User: How does a nanobody grip a site that combines an exposed strand edge, hydrophobic side chains and a helix studded with polar groups? The target is a PqqD family protein from a Verrucomicrobiota bacterium.

Target: MTMDSIVVAGNDQVTTDLDGETIGLQMANGIYFNLNPVGTSVWKLIQEPRKVRRIYEELINEYTVQPEVCERDLLALLQQLAEAQLVIVES

Starting nanobody: EVQLVESGGGLVQAGESLRLSCAASGSIDPDAWMGWYRQPPGKQREGVAAISNFGLKLYAESVKGRFAISKANAKNTVYLQMNSLRPEDTAVYYCKVEQGSDGYWGQGTQVTVSS

In silico complex, binder last:
């Protein structure tokens, strides 16, 4: 996973927005997941294929955060979503 | 090296609640997964819930809506709030930390739910 990777949400989830958080069910494995407000912002951006660098740019403009921290945490979140089979890495 | 100490297990009646705690010591990577597994009598160990430092929580279908995982980052402590307990929830509950290719387990805490 790099800043030049293209990511998209998998196509087998059912989700809802509740108080700025995401609650979802992954249909294939029956696992429920929850995303906090920042994770929800990322999730919304990847409902269509999106370059990681573009997601980063949206987050750095929306939040007061050090650039290096934002990049590290975004890459880690996306990697964990991919490990949970919630995100597909296209490239 | 990571060491994990679970607490909060016990004997309760069906419908009651318990809160498990897992205190982690040692070097915990920011991208670690922390979570709970359980082993019912005579069965294989199974995943219950997991939490990351990046706002992602996962739950097994069997506990969704009844159990809630949370984390106190300042204490390196993970909690499992178990509500509406059933006899089927009877198991040894284990805390786990996964970081890189390494997995660290606690010793386990017994939870027994009587009907």
């Amino acid at each position: 996973m790099t800043m030049d990777s293209i990511v998209v949400a998998g196509n087998d989830q059912v989700t809802t927005d509740l108080d700025g958080e995401t609650i979802g069910l992954q249909m294939a494995n029956g696992i429920y997941f929850n995303l906090n407000p920042v994770g929800t912002s990322v999730w919304k951006l990847i409902q269509e294929p999106r370059k990681v660098r573009r997601i980063y740019e949206e987050l750095i403009n929306e939040y007061t955060v050090q650039p290096e921290v934002c990049e590290r945490d975004l890459l880690a979140l996306l990697q964990q979503l991919a490990e949970a089979q919630l995100v597909i890495v296209e490239s | 090296e990571v060491q994990l100490v679970e607490s909060g297990g016990g004997l309760v009646q069906a419908g009651e609640s318990l809160r498990l705690s897992c205190a982690a010591s040692g070097s915990i990577d920011p991208d670690a997964w922390m979570g709970w597994y359980r082993q019912p009598p005579g069965k294989q160990r199974e995943g219950v819930a997991a939490i990351s430092n990046f706002g992602l929580k996962l739950y097994a279908e069997s506990v969704k809506g009844r159990f809630a995982i949370s984390k106190a980052n300042a204490k390196n402590t993970v909690y499992l709030q178990m509500n509406s307990l059933r006899p089927e929830d009877t198991a040894v509950y284990y805390c786990k930390v996964e970081q890189g290719s390494d997995g660290y387990w606690g010793q386990g805490t017994q939870v027994t739910v009587s009907s």

Reply: The binder's CDR2 pairs its backbone with target Tyr32, Asn34 and Asn36, while side chains from CDR1 and CDR2 meet the helix around target Gln80. Numbering is sequential along each chain, not by an antibody scheme. All structures and outcomes here are computed, not measured, with each effect judged by comparing predicted interfaces.

User: The starting design is the incumbent, and all edits are to the binder. What does glycine 55 to arginine do?

Reply: Gly55 shares a backbone hydrogen bond with target Asn36. Predicted binding is greatly reduced. No reliable pose emerges, suggesting that this position needs glycine's small size or backbone freedom.

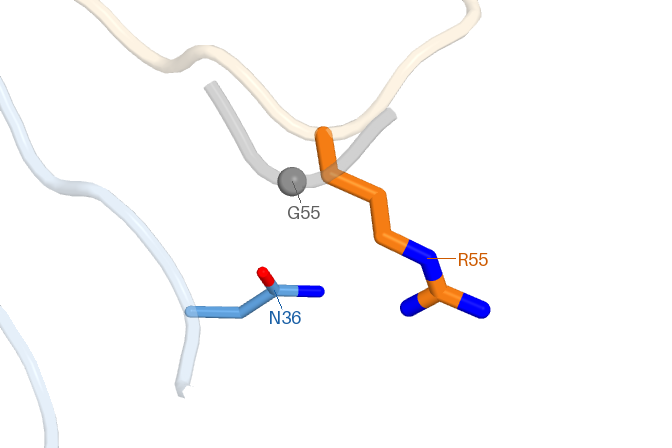
Glycine 55 to arginine beside target Asn36, with the old side chain gray, the new one orange and target residues blue. Here and below, any dashes link polar atoms that lie close in one sampled model; only those that persist from model to model count as bonds in the text.

User: What about aspartate 31 to asparagine with phenylalanine 54 to tyrosine?

Reply: Asp31's backbone bonds to target Gln80, and Phe54 lies against target Asp73, Ala76, Leu77 and Gln80. Computed binding goes up, and both edits enter the incumbent. The contacts stay the same, so they neither explain the gain nor single out either edit.

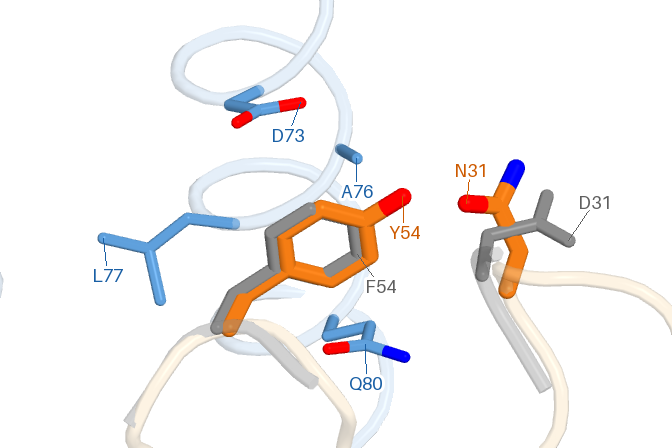
Phenylalanine 54 to tyrosine and aspartate 31 to asparagine, with target Asp73, Ala76, Leu77 and Gln80.

User: And tyrosine 59 to phenylalanine?

Reply: Tyr59 pairs backbone to backbone with target Tyr32. Predicted binding is essentially unchanged, so the incumbent stays. Phenylalanine keeps that bond, and the hydroxyl appears dispensable.

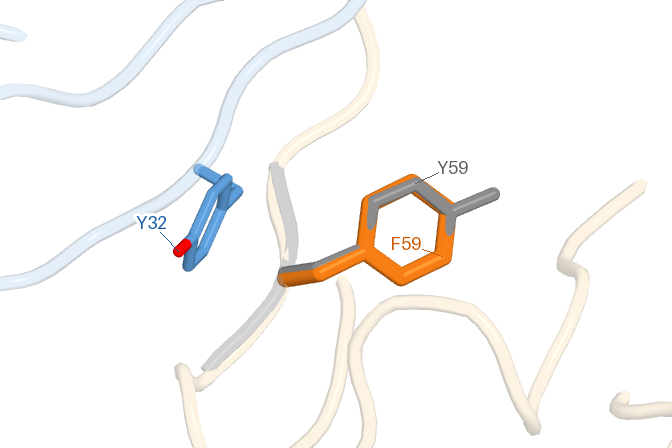
Tyrosine 59 to phenylalanine beside target Tyr32.

User: How does leucine 58 to tryptophan fare?

Reply: Leu58 nestles against target Ile31, Phe33 and Ala84. This step scores far below the incumbent. The binder cannot be placed with confidence, perhaps because the indole is too bulky for this hydrophobic patch.

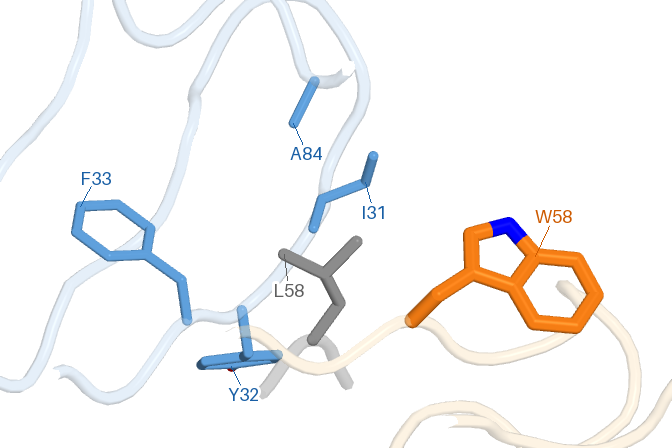
Leucine 58 to tryptophan near target Ile31, Phe33 and Ala84.

User: What about serine 52 to threonine?

Reply: Ser52 hydrogen-bonds to target Gln80. The variant is predicted to bind more tightly and becomes the incumbent. Threonine keeps the bond and also presses against Gln80, although binder Tyr54 loses its contact there. The added methyl probably supplies packing while the hydroxyl still satisfies the glutamine's amide.

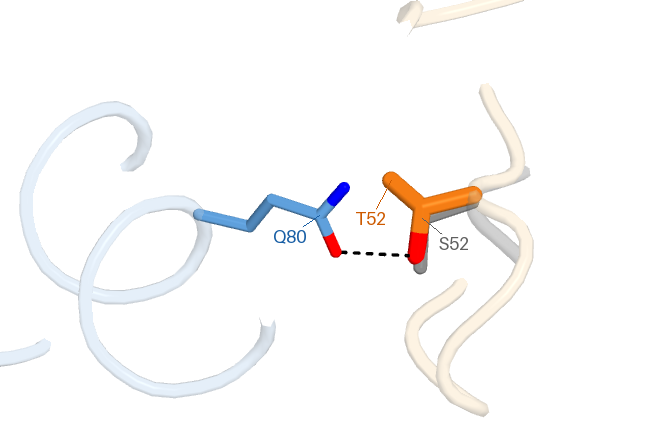
Serine 52 to threonine beside target Gln80.

User: And alanine 32 to arginine with glycine 55 to serine?

Reply: Ala32 only grazes target Gln80, while Gly55 bonds to target Asn36. Computed binding goes down sharply. Yet Arg32 forms a salt bridge with target Glu83, and Ser55 keeps the backbone bond while adding packing and hydrogen bonding to Asn36. These contacts do not explain the loss; strain from replacing glycine is one possibility.

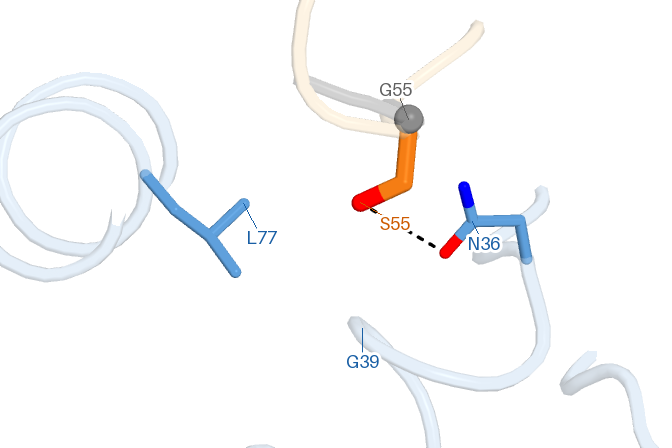
Glycine 55 to serine near target Asn36, Gly39 and Leu77.

User: What happens with threonine 52 to glycine, tyrosine 54 to glutamine and tyrosine 59 to phenylalanine?

Reply: Thr52 holds target Gln80, Tyr54 covers target Asp73, Ala76 and Leu77, and Tyr59 pairs with target Tyr32. Together, the edits are predicted to impair binding severely.

Gly52 hardly reaches Gln80. Gln54 touches Leu77 and bonds through its backbone to target Asn36, which loses its bond with binder Gly55. New contacts from binder Asn31 to Ala76 and binder Asn53 to Gln80 apparently cannot make up for the thinner cover over the helix.

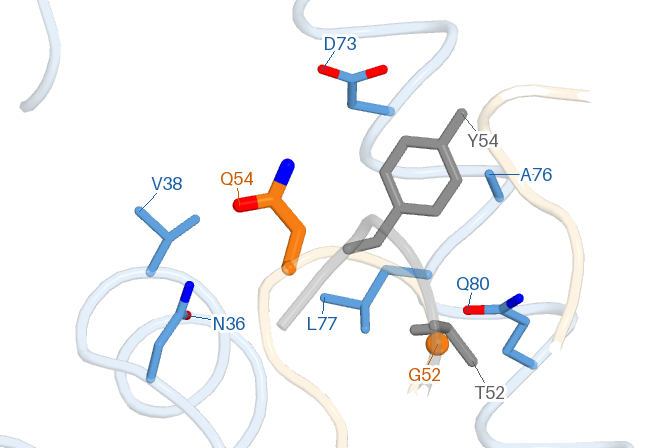
Tyrosine 54 to glutamine and threonine 52 to glycine, with target Asn36, Leu77 and Gln80.

User: What about glycine 55 to histidine with leucine 58 to tryptophan?

Reply: In the incumbent, Gly55 bonds to target Asn36, and Leu58 touches target Ile31 and Phe33. This step scores far lower. It yields no dependable pose, plausibly because both rings crowd the paired strands.

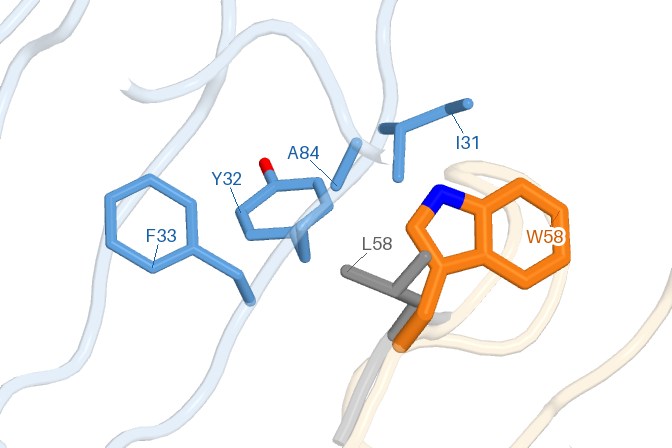
Leucine 58 to tryptophan, laid onto the earlier pose, near target Ile31, Phe33 and Ala84.

User: And asparagine 31 to aspartate, glycine 55 to glutamate and leucine 58 to methionine?

Reply: The backbones of Asn31 and Gly55 bond to target Gln80 and Asn36 respectively, and Leu58 meets target Ile31 and Phe33. Predicted binding is reduced. Asp31 keeps its bond, Met58 additionally reaches target Ala84, and binder Tyr54 regains Gln80. Glu55, however, rests against Asn36 without the backbone bond, a loss that may outweigh the extra packing.

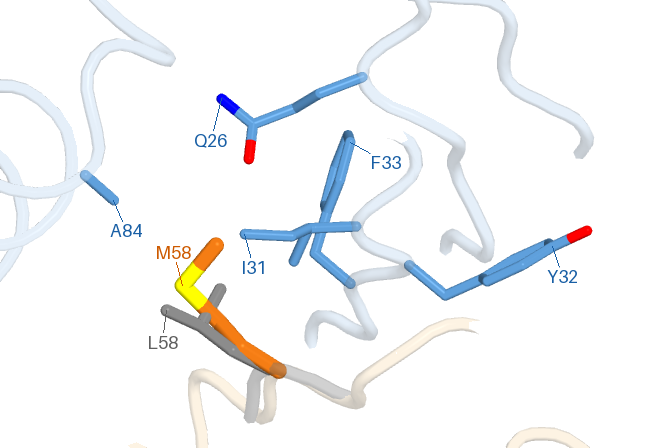
Leucine 58 to methionine near target Ile31, Phe33 and Ala84.

User: How about tryptophan 33 to phenylalanine with tyrosine 54 to asparagine?

Reply: Trp33 lies on target Gln80 and Ala84 and hydrogen-bonds to Glu83, while Tyr54 covers target Asp73, Ala76 and Leu77. The variant is predicted to bind more weakly. It docks differently, with binder Phe33 on target Leu25, Met27 and Gly30, and Asn54 lacking a stable partner. The original rings probably help anchor the binder on the helix.

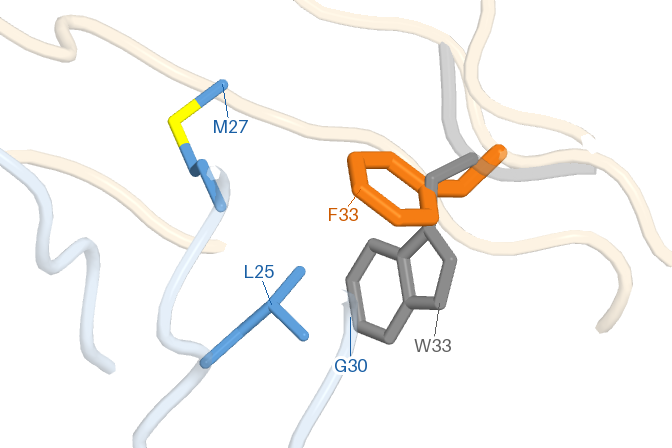
Tryptophan 33 to phenylalanine near target Leu25, Met27 and Gly30, with the old binder laid onto the new pose.

User: What about tryptophan 33 to asparagine, glycine 55 to asparagine and leucine 58 to phenylalanine?

Reply: On the target, Trp33 contacts Gln80, Glu83 and Ala84, Gly55 holds Asn36, and Leu58 meets Ile31 and Phe33. Computed binding goes down steeply. No convincing pose remains; disturbing helix and strand contacts together may be too much, though no single edit can be blamed.

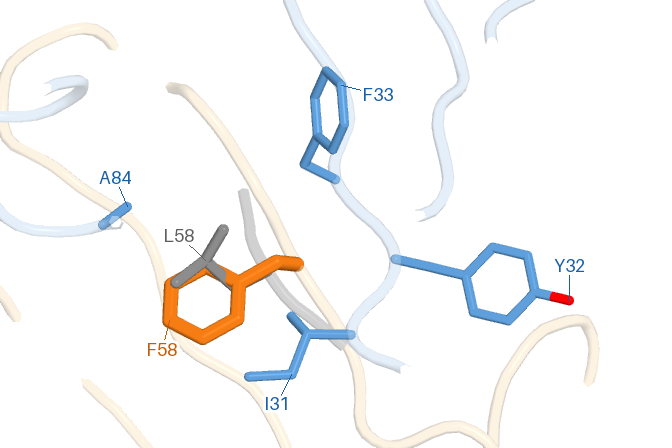
Leucine 58 to phenylalanine, laid onto the earlier pose, near target Ile31, Phe33 and Ala84.

User: And asparagine 31 to serine, leucine 56 to lysine and leucine 58 to isoleucine?

Reply: Asn31 bonds to target Gln80, Leu56 sits among target Leu35, Gln80 and Leu81, and Leu58 touches target Ile31 and Phe33. Predicted binding is greatly reduced. The binder's placement becomes uncertain. Burying lysine's charge among leucines is a likely cost, but this step does not isolate it.

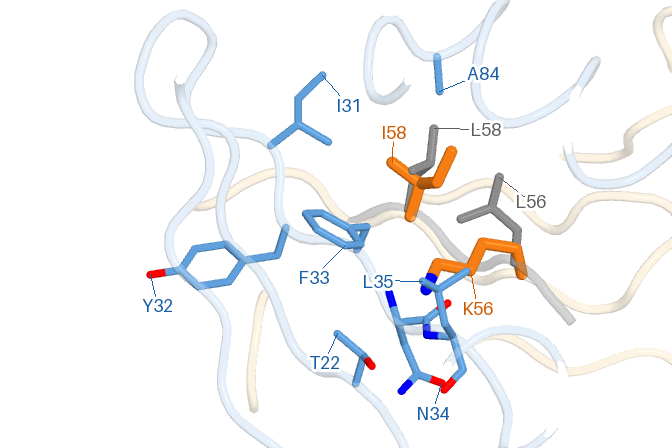
Leucine 56 to lysine and leucine 58 to isoleucine, laid onto the earlier pose, near target Ile31, Phe33 and Leu35.

User: What follows from threonine 52 to leucine, glycine 55 to isoleucine and lysine 57 to phenylalanine?

Reply: Thr52 bonds to target Gln80, while Gly55 and Lys57 pair with the backbone of target Asn36 and Asn34. The combination scores far below the incumbent. There is no trustworthy pose, possibly because the hydroxyl at 52 is gone and position 55 is crowded.

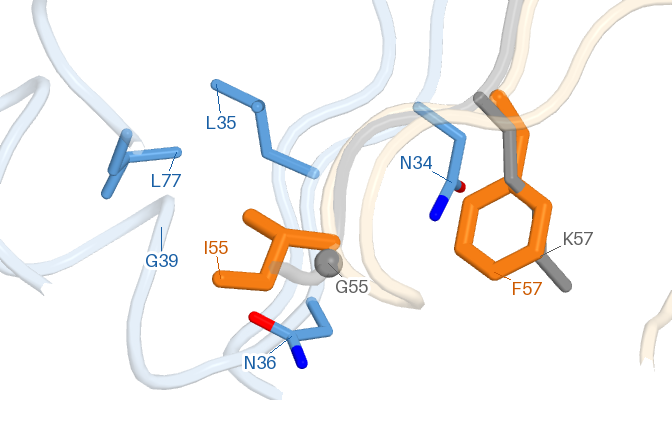
Glycine 55 to isoleucine and lysine 57 to phenylalanine, with target Asn34, Asn36 and Leu77.

User: What about alanine 32 to glycine with tyrosine 54 to tryptophan?

Reply: Ala32 brushes target Gln80, and Tyr54 rests on target Asp73, Ala76 and Leu77. This pair is predicted to impair binding badly. The pose shifts, neither new residue holds a contact, and the hydrogen bonds from binder Trp33, Thr52 and Gly55 disappear. An oversized ring, a looser CDR1 or both could be responsible.

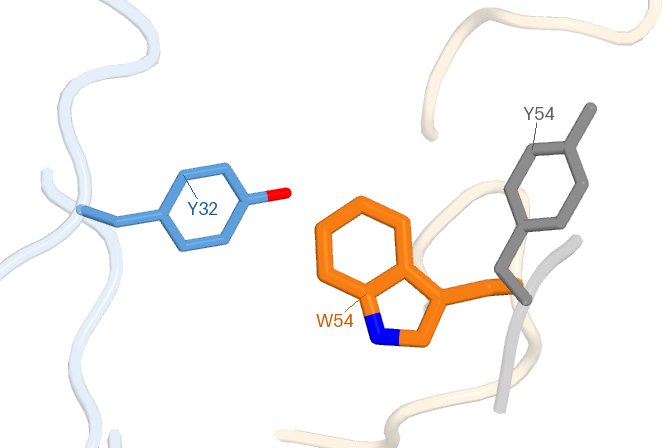
Tyrosine 54 to tryptophan and target Tyr32, with the old binder laid onto the new pose.

User: And tyrosine 59 to phenylalanine alone, now that Thr52 is present?

Reply: Tyr59 still pairs with target Tyr32. Predicted binding is again about the same, and the incumbent stands. The bond survives, as expected for one made by backbone atoms.

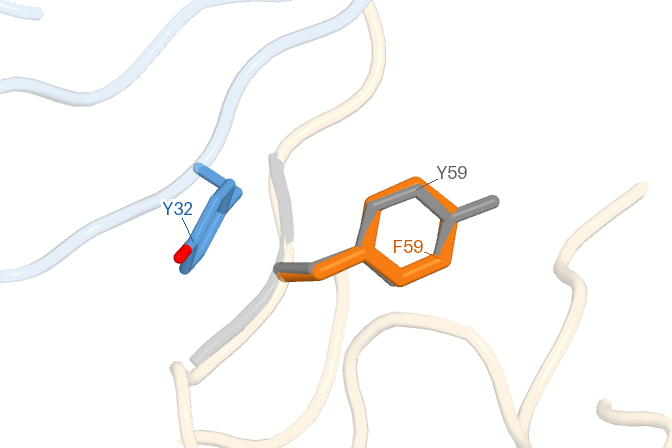
Tyrosine 59 to phenylalanine next to target Tyr32.

User: What does glycine 55 to isoleucine do by itself?

Reply: Gly55 has its backbone bond to target Asn36. The variant is predicted to bind far more weakly. Ile55 keeps that bond and touches target Asn36 and Leu77, but binder Tyr54 loses target Asp73, Ala76 and Leu77. The branched side chain seems to push its neighbour off the helix.

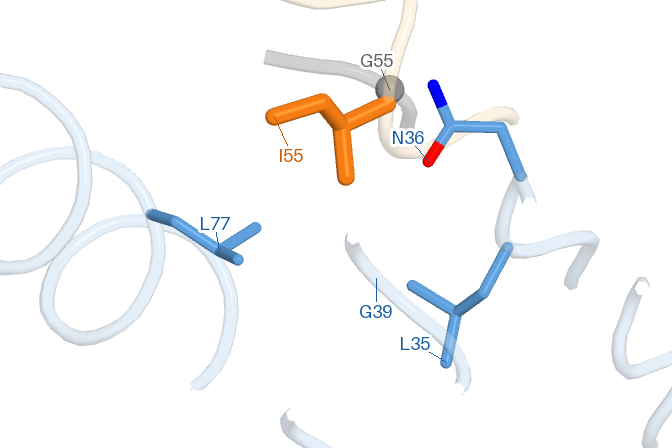
Glycine 55 to isoleucine near target Leu35, Asn36, Gly39 and Leu77.

User: And glycine 55 to threonine with lysine 57 to histidine?

Reply: Gly55 and Lys57 pair with target Asn36 and Asn34. Computed binding goes down by a wide margin. No credible pose is found, which fits a need for glycine at 55, although the histidine's share is unknown.

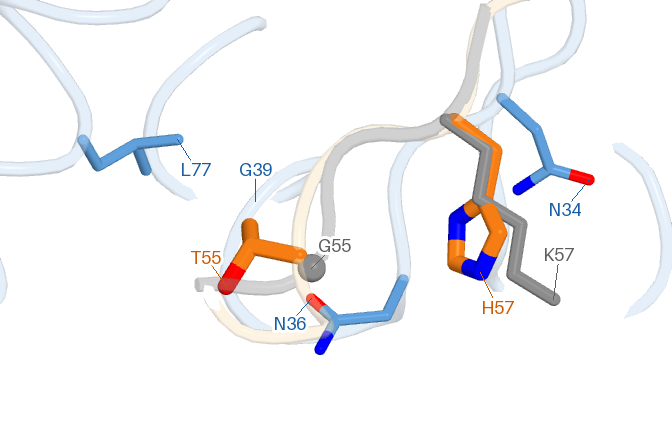
Glycine 55 to threonine and lysine 57 to histidine, with target Asn34, Asn36 and Leu77.

User: What about tyrosine 54 to histidine, tyrosine 59 to phenylalanine and glycine 103 to aspartate?

Reply: Tyr54 covers target Asp73, Ala76 and Leu77, Tyr59 pairs with target Tyr32, and Gly103 in CDR3 has no lasting contact. Predicted binding is improved, and all three edits join the incumbent.

His54 keeps the helix contacts and adds both packing and a hydrogen bond to target Gln80. Phe59 retains its backbone bond, and Asp103 finds no steady partner. The compact, polar imidazole is the likeliest contributor, though it is never tested alone.

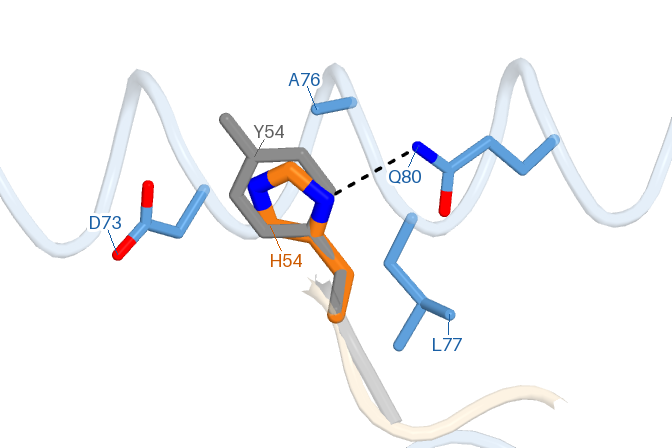
Tyrosine 54 to histidine with target Asp73, Ala76, Leu77 and Gln80.

User: Which design comes out best overall?

Reply: This incumbent, carrying Asn31, Thr52, His54, Phe59 and Asp103. It scores far above the start, and its interface is predicted with confidence.

Final design: EVQLVESGGGLVQAGESLRLSCAASGSIDPNAWMGWYRQPPGKQREGVAAITNHGLKLFAESVKGRFAISKANAKNTVYLQMNSLRPEDTAVYYCKVEQGSDDYWGQGTQVTVSS

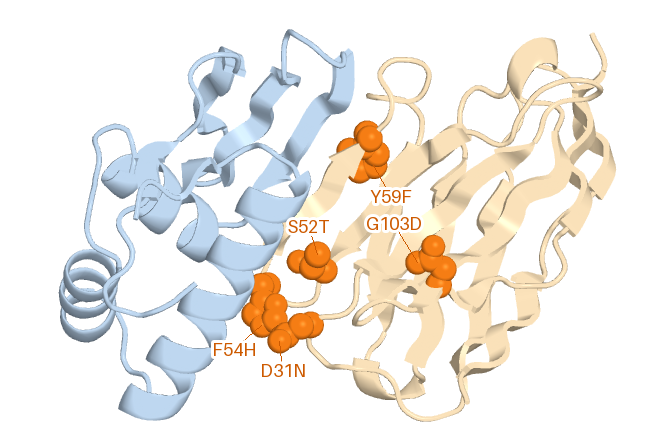
The final complex, with the target pale blue, the binder pale orange and side chains that differ from the start as orange spheres.

User: So what does this target want from a binder?

Reply: The predictions favor a CDR2 whose backbone at 55, 57 and 59 pairs with target Asn36, Asn34 and Tyr32, with glycine at 55 and either tyrosine or phenylalanine at 59. Between these, binder Leu56 and Leu58 cover the hydrophobic surface, while framework Glu61 and Lys64 lean on target Tyr32.

On the helix, they favor side chains that both pack and hydrogen-bond around target Gln80 and Glu83: tryptophan at 33, threonine at 52 and a modest ring such as histidine at 54.

They disfavor every replacement tried at 55, and tryptophan at 58. Less certainly, since these edits come in combinations, they also disfavor a charge at 56, a smaller residue at 33, and either tryptophan or a ringless side chain at 54.